The target was tRNA (cytidine(34)-2'-O)-methyltransferase from Alphaproteobacteria.

Target sequence: MNLAIFEPDIPQNTGAMIRICTCFNINLDIIHPASFAMTEKSMARVAMDYKEHINLNEFDNWEHYIKSRKGRKILLSTMGRTNHYDIKFKDSDNLIVGRESAGVPQYVHEQSDHVIRIPMNEKSRSLNVAVSSAIVISEAHRQLKLF

Starting minibinder sequence: GDDDAADRARRILERIKRLIDRIKNPRQRRFMDALFDIAIDIMAASDDIEDPVDDLEVFFQALQQYIERDA

Co-folded model of the target and the binder:
Amino acid sequence: MNLAIFEPDIPQNTGAMIRICTCFNINLDIIHPASFAMTEKSMARVAMDYKEHINLNEFDNWEHYIKSRKGRKILLSTMGRTNHYDIKFKDSDNLIVGRESAGVPQYVHEQSDHVIRIPMNEKSRSLNVAVSSAIVISEAHRQLKLF
Amino acid sequence: GDDDAADRARRILERIKRLIDRIKNPRQRRFMDALFDIAIDIMAASDDIEDPVDDLEVFFQALQQYIERDA
């Protein structure tokens, strides 16, 4: 299972997702352009140490990513109509998360095989993207018995 | 933040820990403990403690569903 971050814009959230991928032994894909340099100054030193222990790959843009990665593309979005626990995950799946501030463009939605959500109260604001990733990854690991 | 926000955060943290303790499989429990530690670190980096409380409530609800499916 892979986690992909579309055009990351908040270094702290990217750092947190690096930690999640390390803890769950998940490959991490960065879909550029990021709005920051992936350096120690932009991310916590702990996140950079974790980066050395995971398979991290970088892609020039969405087109480069979609042509390169096989397996289903599963977009995590507040606009999703399928709850994250209602999809049957596969080891080959690619979980895609969007920008903290702006999500993903329409063409990413259209080229995703599934769009899932985490059910929340009607008045809840958008969930932090790293926390959202953690919730979905934990469900996938539960289904696939990868603990 | 406010003392009331800190009290709410402490209560939800205790509730989450109690749910994690209900996980029978020790490896699965350790994974959820590690995930919870990451969520705490995200909150500690937040400028607004009320935002972390809202995220914790969603995490708690998701953990409830997780446990229900595993039962």

All structures and binding outcomes below were computed, and none was confirmed by experiment.

## Mutant 1: Asp51Ser

Weaker binding than that of the starting design, the initial incumbent, was computed for Asp51Ser. Asp51, in a binder loop, had packed against target Arg125 and formed a salt bridge with it. Serine hydrogen-bonded to that arginine instead, while binder Asn25 lost contact with target Phe147. Neutral hydrogen bonding apparently could not replace the charge pair, and the mutation was dropped.

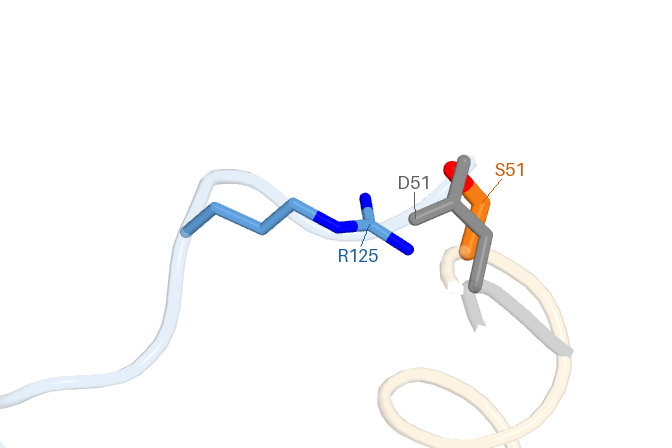
Asp51Ser is shown beside target Arg125, with the old side chain in gray, the new one in orange and target residues in blue. These views use one predicted model apiece and draw its polar contacts as dashes; only those that persist from model to model count as bonds in the text.

## Mutant 2: Glu50Gln

For the Glu50Gln mutant, predicted affinity declined relative to the incumbent. Glu50, in the same binder loop, had made no persistent contact with the target, whereas glutamine packed against target Arg125. That gain did not explain the decline. Possibly the glutamate had attracted the arginine from a distance, which a neutral amide would do poorly. Glu50 was retained.

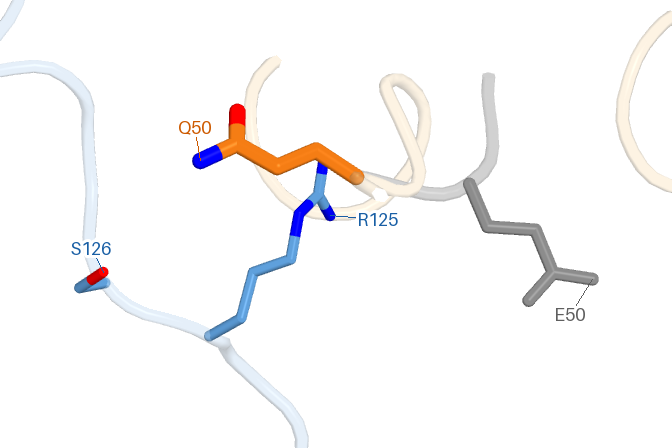
Glu50Gln is shown near target Arg125 and Ser126, with the old binder superposed on the new pose.

## Mutant 3: Ile38Trp

Ile38Trp was predicted to lower affinity. Ile38, in the binder's second helix, had rested on target Arg19, Ile20 and Cys23. Tryptophan kept Ile20 but otherwise shifted to Ala16, Ala130, Val131 and Ala134. Binder Asp41 lost its salt bridge with Arg19, and binder Ile42 lost contact with Ala130. The bulky indole seemed to gain its packing at its neighbors' expense, and it was not carried forward.

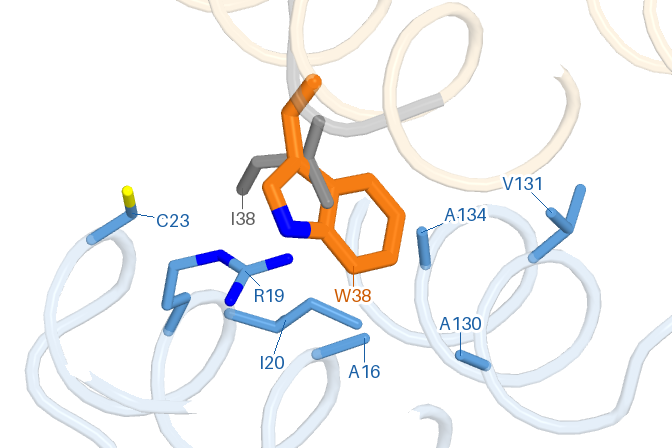
Ile38Trp is shown among target Ala16, Arg19, Ile20, Cys23, Ala130, Val131 and Ala134.

## Mutant 4: Arg69Asp

After Arg69Asp, the binder was expected to hold the target far more loosely than the incumbent did. Arg69, in the binder's third helix, had packed on target Tyr85 while lying near the like-charged target Arg142. Although reversing the charge might have seemed helpful, the mutant yielded no reliable bound structure and was discarded. Aspartate may have been too short to reach Tyr85, or poorly suited to a site near target Glu139.

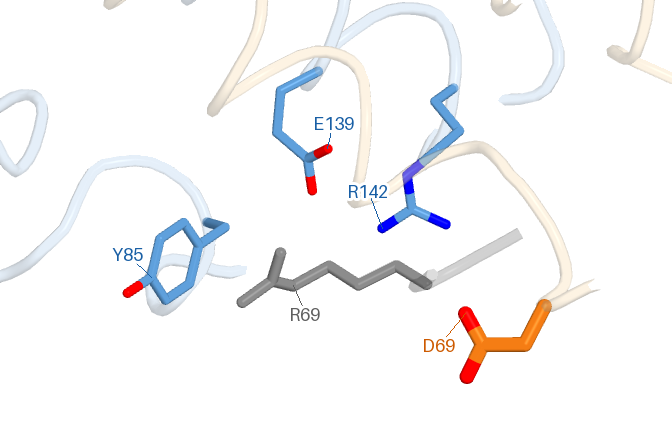
Arg69Asp is superposed on the earlier design's pose, near target Tyr85, Glu139 and Arg142.

## Mutant 5: Tyr66Lys

The computed verdict on Tyr66Lys was a severely impaired binder. Tyr66, in the binder's third helix, had lain against target Ser138 and Arg142. With lysine, the binder could not be placed on the target with confidence. Exchanging a flat ring for a flexible, positively charged chain plausibly cost packing and introduced repulsion from Arg142. The incumbent was unchanged.

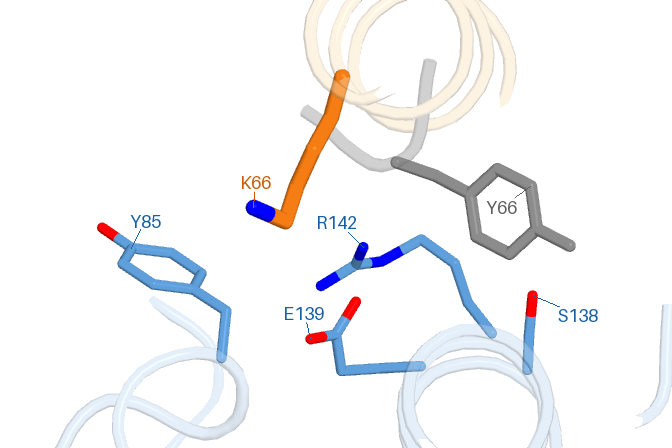
Tyr66Lys is shown with target Tyr85, Ser138, Glu139 and Arg142.

## Mutant 6: Arg69Glu

Calculations for Arg69Glu gave much weaker binding than for the incumbent. The packing of binder Arg69 on target Tyr85 had no identifiable replacement, because no dependable pose emerged. Glutamate's extra methylene did not avert the loss seen with aspartate, which suggested that negative charge suited this position poorly despite the nearby target Arg142. The mutation was rejected.

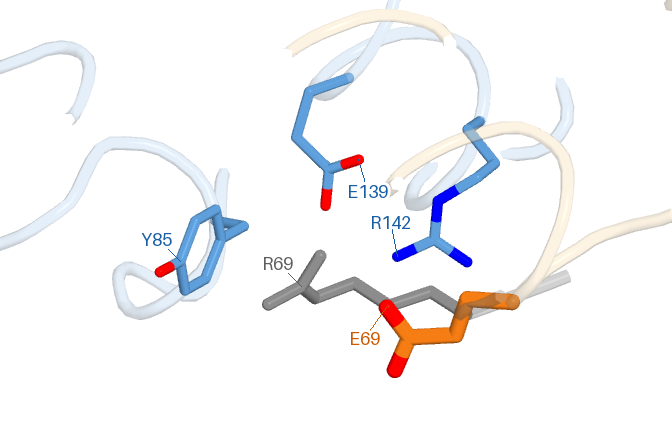
Arg69Glu is overlaid on the earlier design's pose, beside target Tyr85, Glu139 and Arg142.

## Mutant 7: Ala62Val

With Ala62Val, modelled affinity fell sharply. Ala62, in the binder's third helix, had set its methyl group against target Ile135. Valine was also hydrophobic, yet the mutant produced no trustworthy complex. Its branched side chain may have been too large for a closely fitted site, and valine also favors helices less than alanine does. Alanine was kept.

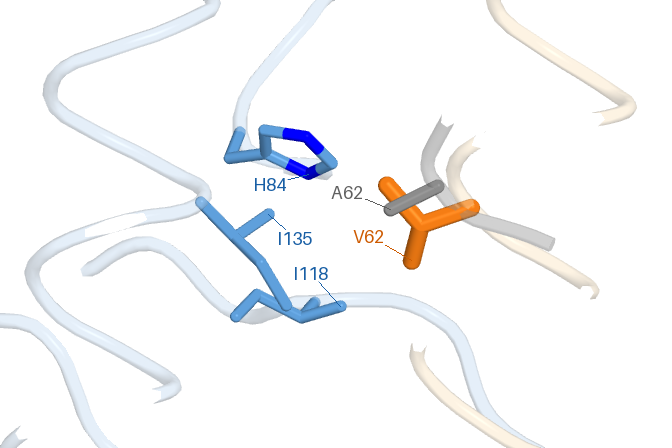
Ala62Val is shown near target His84, Ile118 and Ile135.

## Mutant 8: Gln28Tyr

Gln28Tyr was classed as strongly affinity-lowering in the predictions. Gln28, early in the binder's second helix, had packed on target Phe147, as had binder Asn25, Arg27 and Phe31. Tyrosine could in principle have stacked with that ring, but the binding mode became uncertain. Crowding was a possible cause, although no contacts were available to establish it. The mutation was set aside.

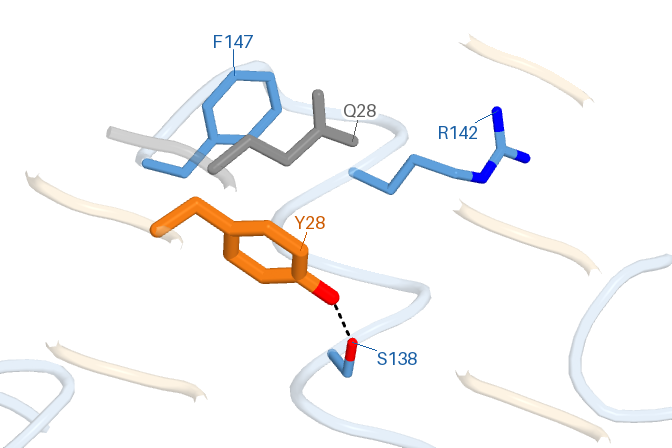
Gln28Tyr is shown with target Ser138, Arg142 and Phe147.

## Mutant 9: Tyr66Asp

Carrying Tyr66Asp, the binder was predicted to grip the target much less firmly than the incumbent did. Aspartate lost the tyrosine's packing on target Ser138 and Arg142 and, rather than pairing with that arginine, sat close to the like-charged target Glu139. Binder Gln65 also lost contact with target Tyr85. Reduced packing and charge repulsion probably both contributed, and the mutant was abandoned.

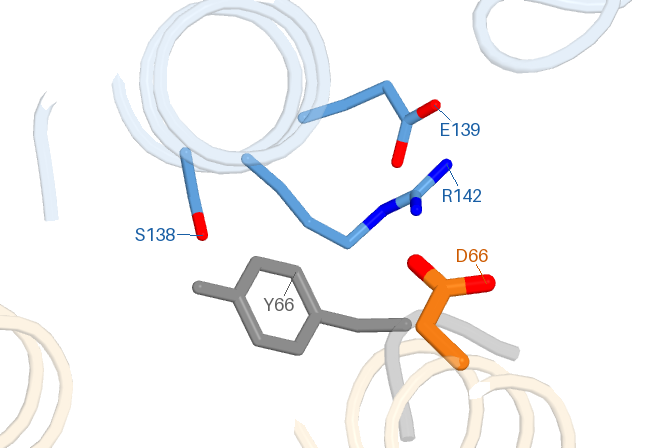
Tyr66Asp is shown beside target Ser138, Glu139 and Arg142.

## Mutant 10: Tyr66Trp

Tyr66Trp was judged computationally to be a poorer binder than the incumbent. Tryptophan preserved the packing on target Ser138 and Arg142, added a hydrogen bond to the Ser138 backbone and reached target Phe147. Binder Asn25, however, lost its own contact with Phe147. The penalty was smaller than with lysine or aspartate, consistent with a preference for an aromatic ring, although the contacts did not fully explain why tyrosine fared better. Tyr66 remained.

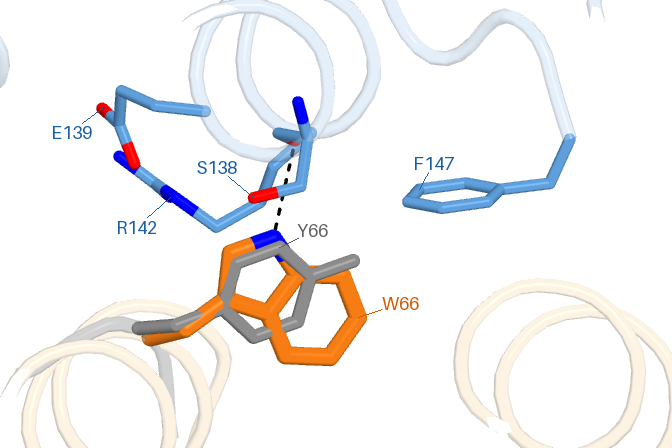
Tyr66Trp is shown with target Ser138, Glu139, Arg142 and Phe147.

## Mutant 11: Tyr66Val

Far weaker binding was computed for Tyr66Val. Where the incumbent's tyrosine had covered target Ser138 and Arg142, valine only grazed the serine. Binder Asn25 also parted from target Phe147, and binder Ile42 from target Val131. Hydrophobicity alone appeared insufficient without the reach and flat surface of a ring, and the mutation was not adopted.

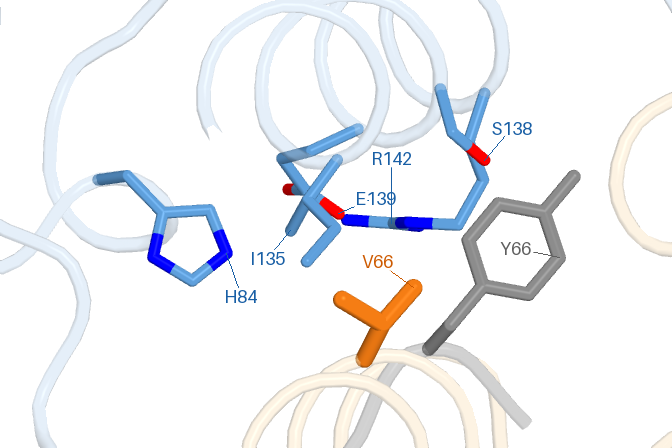
Tyr66Val is shown near target His84, Ile135, Ser138, Glu139 and Arg142.

## Mutant 12: Tyr66Arg

For the Tyr66Arg mutant, expected affinity dropped steeply. No credible pose was obtained, so nothing could be seen to replace the tyrosine's contacts with target Ser138 and Arg142. Arginine offered length and a planar end group but, like lysine, would have brought positive charge toward Arg142. The result again pointed to a need for a neutral aromatic residue, and the incumbent stood.

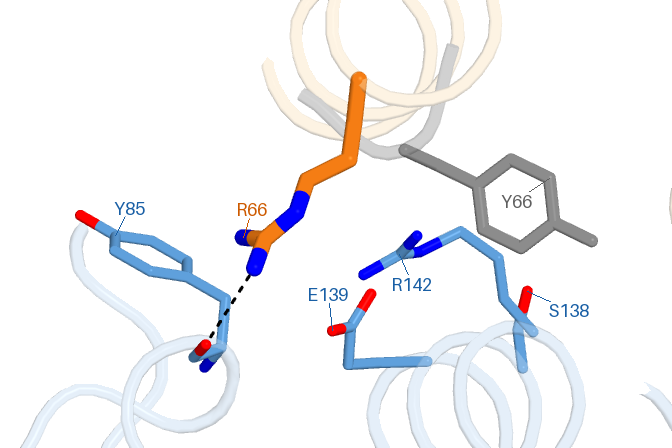
Tyr66Arg is shown with target Tyr85, Ser138, Glu139 and Arg142.

## Mutant 13: Arg69Met

Arg69Met was rated by the calculations as affinity-lowering. Methionine removed the like-charge pairing with target Arg142 and packed against that residue, but it gave up the contact with target Tyr85. Binder Asn25 again lost target Phe147. The decline was milder than with either acid, suggesting that a long neutral chain was a partial substitute and that the Tyr85 contact outweighed any repulsion. Arg69 was retained.

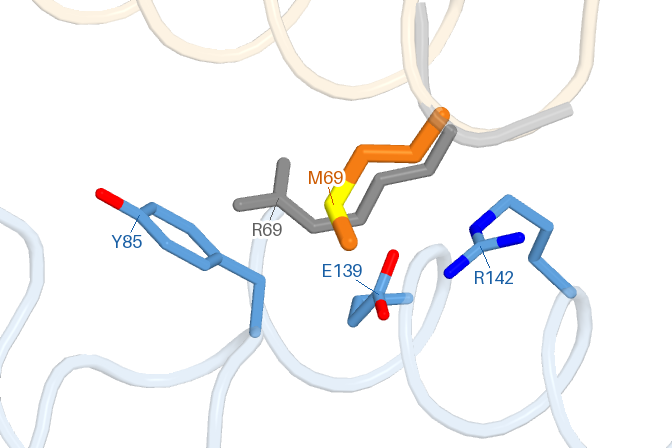
Arg69Met is shown beside target Tyr85, Glu139 and Arg142.

## Mutant 14: Ala62Lys

After Ala62Lys, the binder's modelled hold on the target was far looser than the incumbent's. The compact contact of binder Ala62 with target Ile135 gave way to a complex too uncertain to interpret. Lysine would have forced a long, charged chain against a nonpolar surface. Together with the valine result, this implied little spare room at the position, and the mutation was discarded.

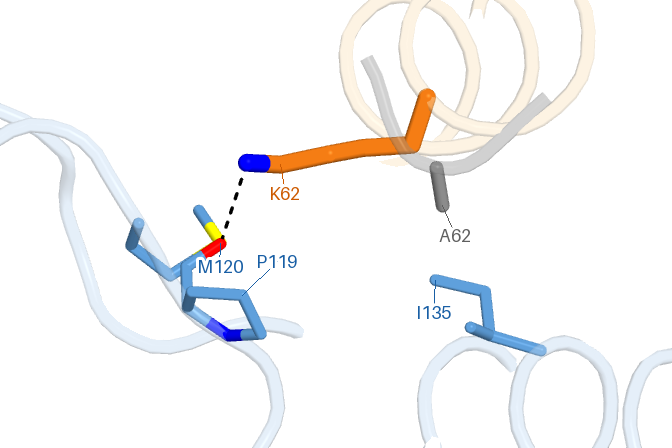
Ala62Lys is shown near target Pro119, Met120 and Ile135.

## Mutant 15: Asp55Glu

The predicted verdict on Asp55Glu was an improved binder. Asp55, in the binder's third helix, had packed on target Leu127. Glutamate kept that contact and added a hydrogen bond to the backbone of target Asn128, presumably because its extra methylene brought the carboxylate within reach.

Elsewhere, binder Asp54 now packed against and hydrogen-bonded to target Ser124, binder Leu35 reached target Ser138, and binder Arg69 no longer lay close to target Arg142. These shifts may have contributed as well. The mutant became the incumbent.

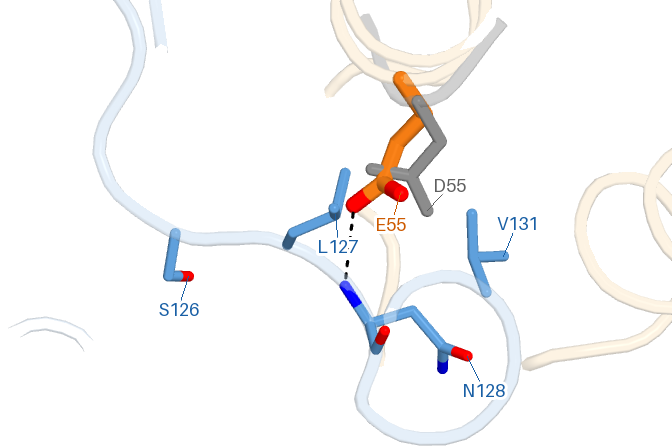
Asp55Glu is shown with target Ser126, Leu127, Asn128 and Val131.

## Mutant 16: Leu63Met

Tighter binding was computed for Leu63Met than for the Asp55Glu incumbent on which it was built. Leu63, in the binder's third helix, had made no lasting target contact, and methionine only brushed target Ser138. Binder Phe31 gained packing on target Cys23, while binder Leu35 lost its contact with Ser138. These small changes did not clearly explain the gain, though the flexible, unbranched methionine may have let neighboring side chains settle more favorably. The mutation was carried forward.

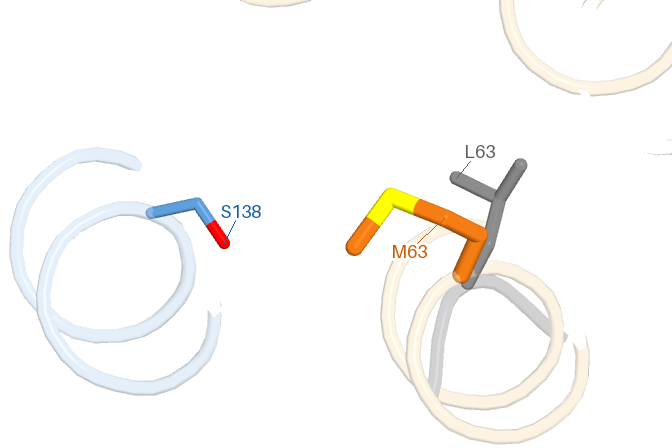
Leu63Met is shown beside target Ser138.

## Resulting design and target preferences

The best design overall combined Asp55Glu and Leu63Met. It had a confidently modelled interface and was predicted to bind far better than the starting design.

Final minibinder sequence: GDDDAADRARRILERIKRLIDRIKNPRQRRFMDALFDIAIDIMAASDDIEDPVDELEVFFQAMQQYIERDA

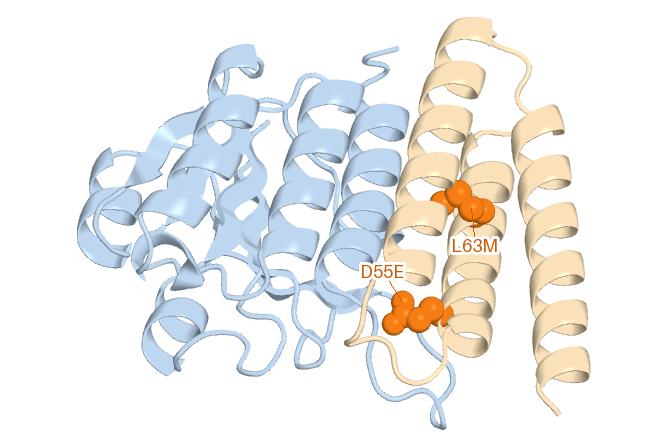
The whole final complex is shown with the target in pale blue, the binder in pale orange and the side chains that differ from the start as orange spheres.

The predictions favored a closely fitted hydrophobic center. From the binder's second helix, Phe31, Leu35, Ile38 and Ile42 covered target Ala16, Ile20, Cys23, Phe24, Ala130, Val131 and Ala134. From the third, Val58, Phe59 and Ala62 met target Met120, Leu127 and Ile135. Only positions 38 and 62 among these were varied, and they preferred the original isoleucine and alanine to the larger residues tried. Methionine was preferred to leucine at binder position 63, perhaps indirectly.

Around this center, the models favored acidic binder residues facing target Arg19 and the loop from Ser124 to Asn128. Binder Asp41 paired with Arg19, Glu50 and Asp51 both outperformed neutral replacements near Arg125, and glutamate at position 55 was long enough to reach the Asn128 backbone. Near the binder's C terminus, the preferred residues were tyrosine at position 66, against target Ser138 and Arg142, and arginine at position 69, against target Tyr85. Arg69 lay near Arg142 again in the final model, where binder Asp70 formed a salt bridge with that target residue.

The predictions argued against added bulk at binder positions 28, 38 and 62, neutralizing position 50 or 51, placing an acid at position 69, and replacing Tyr66, especially with a small or charged side chain.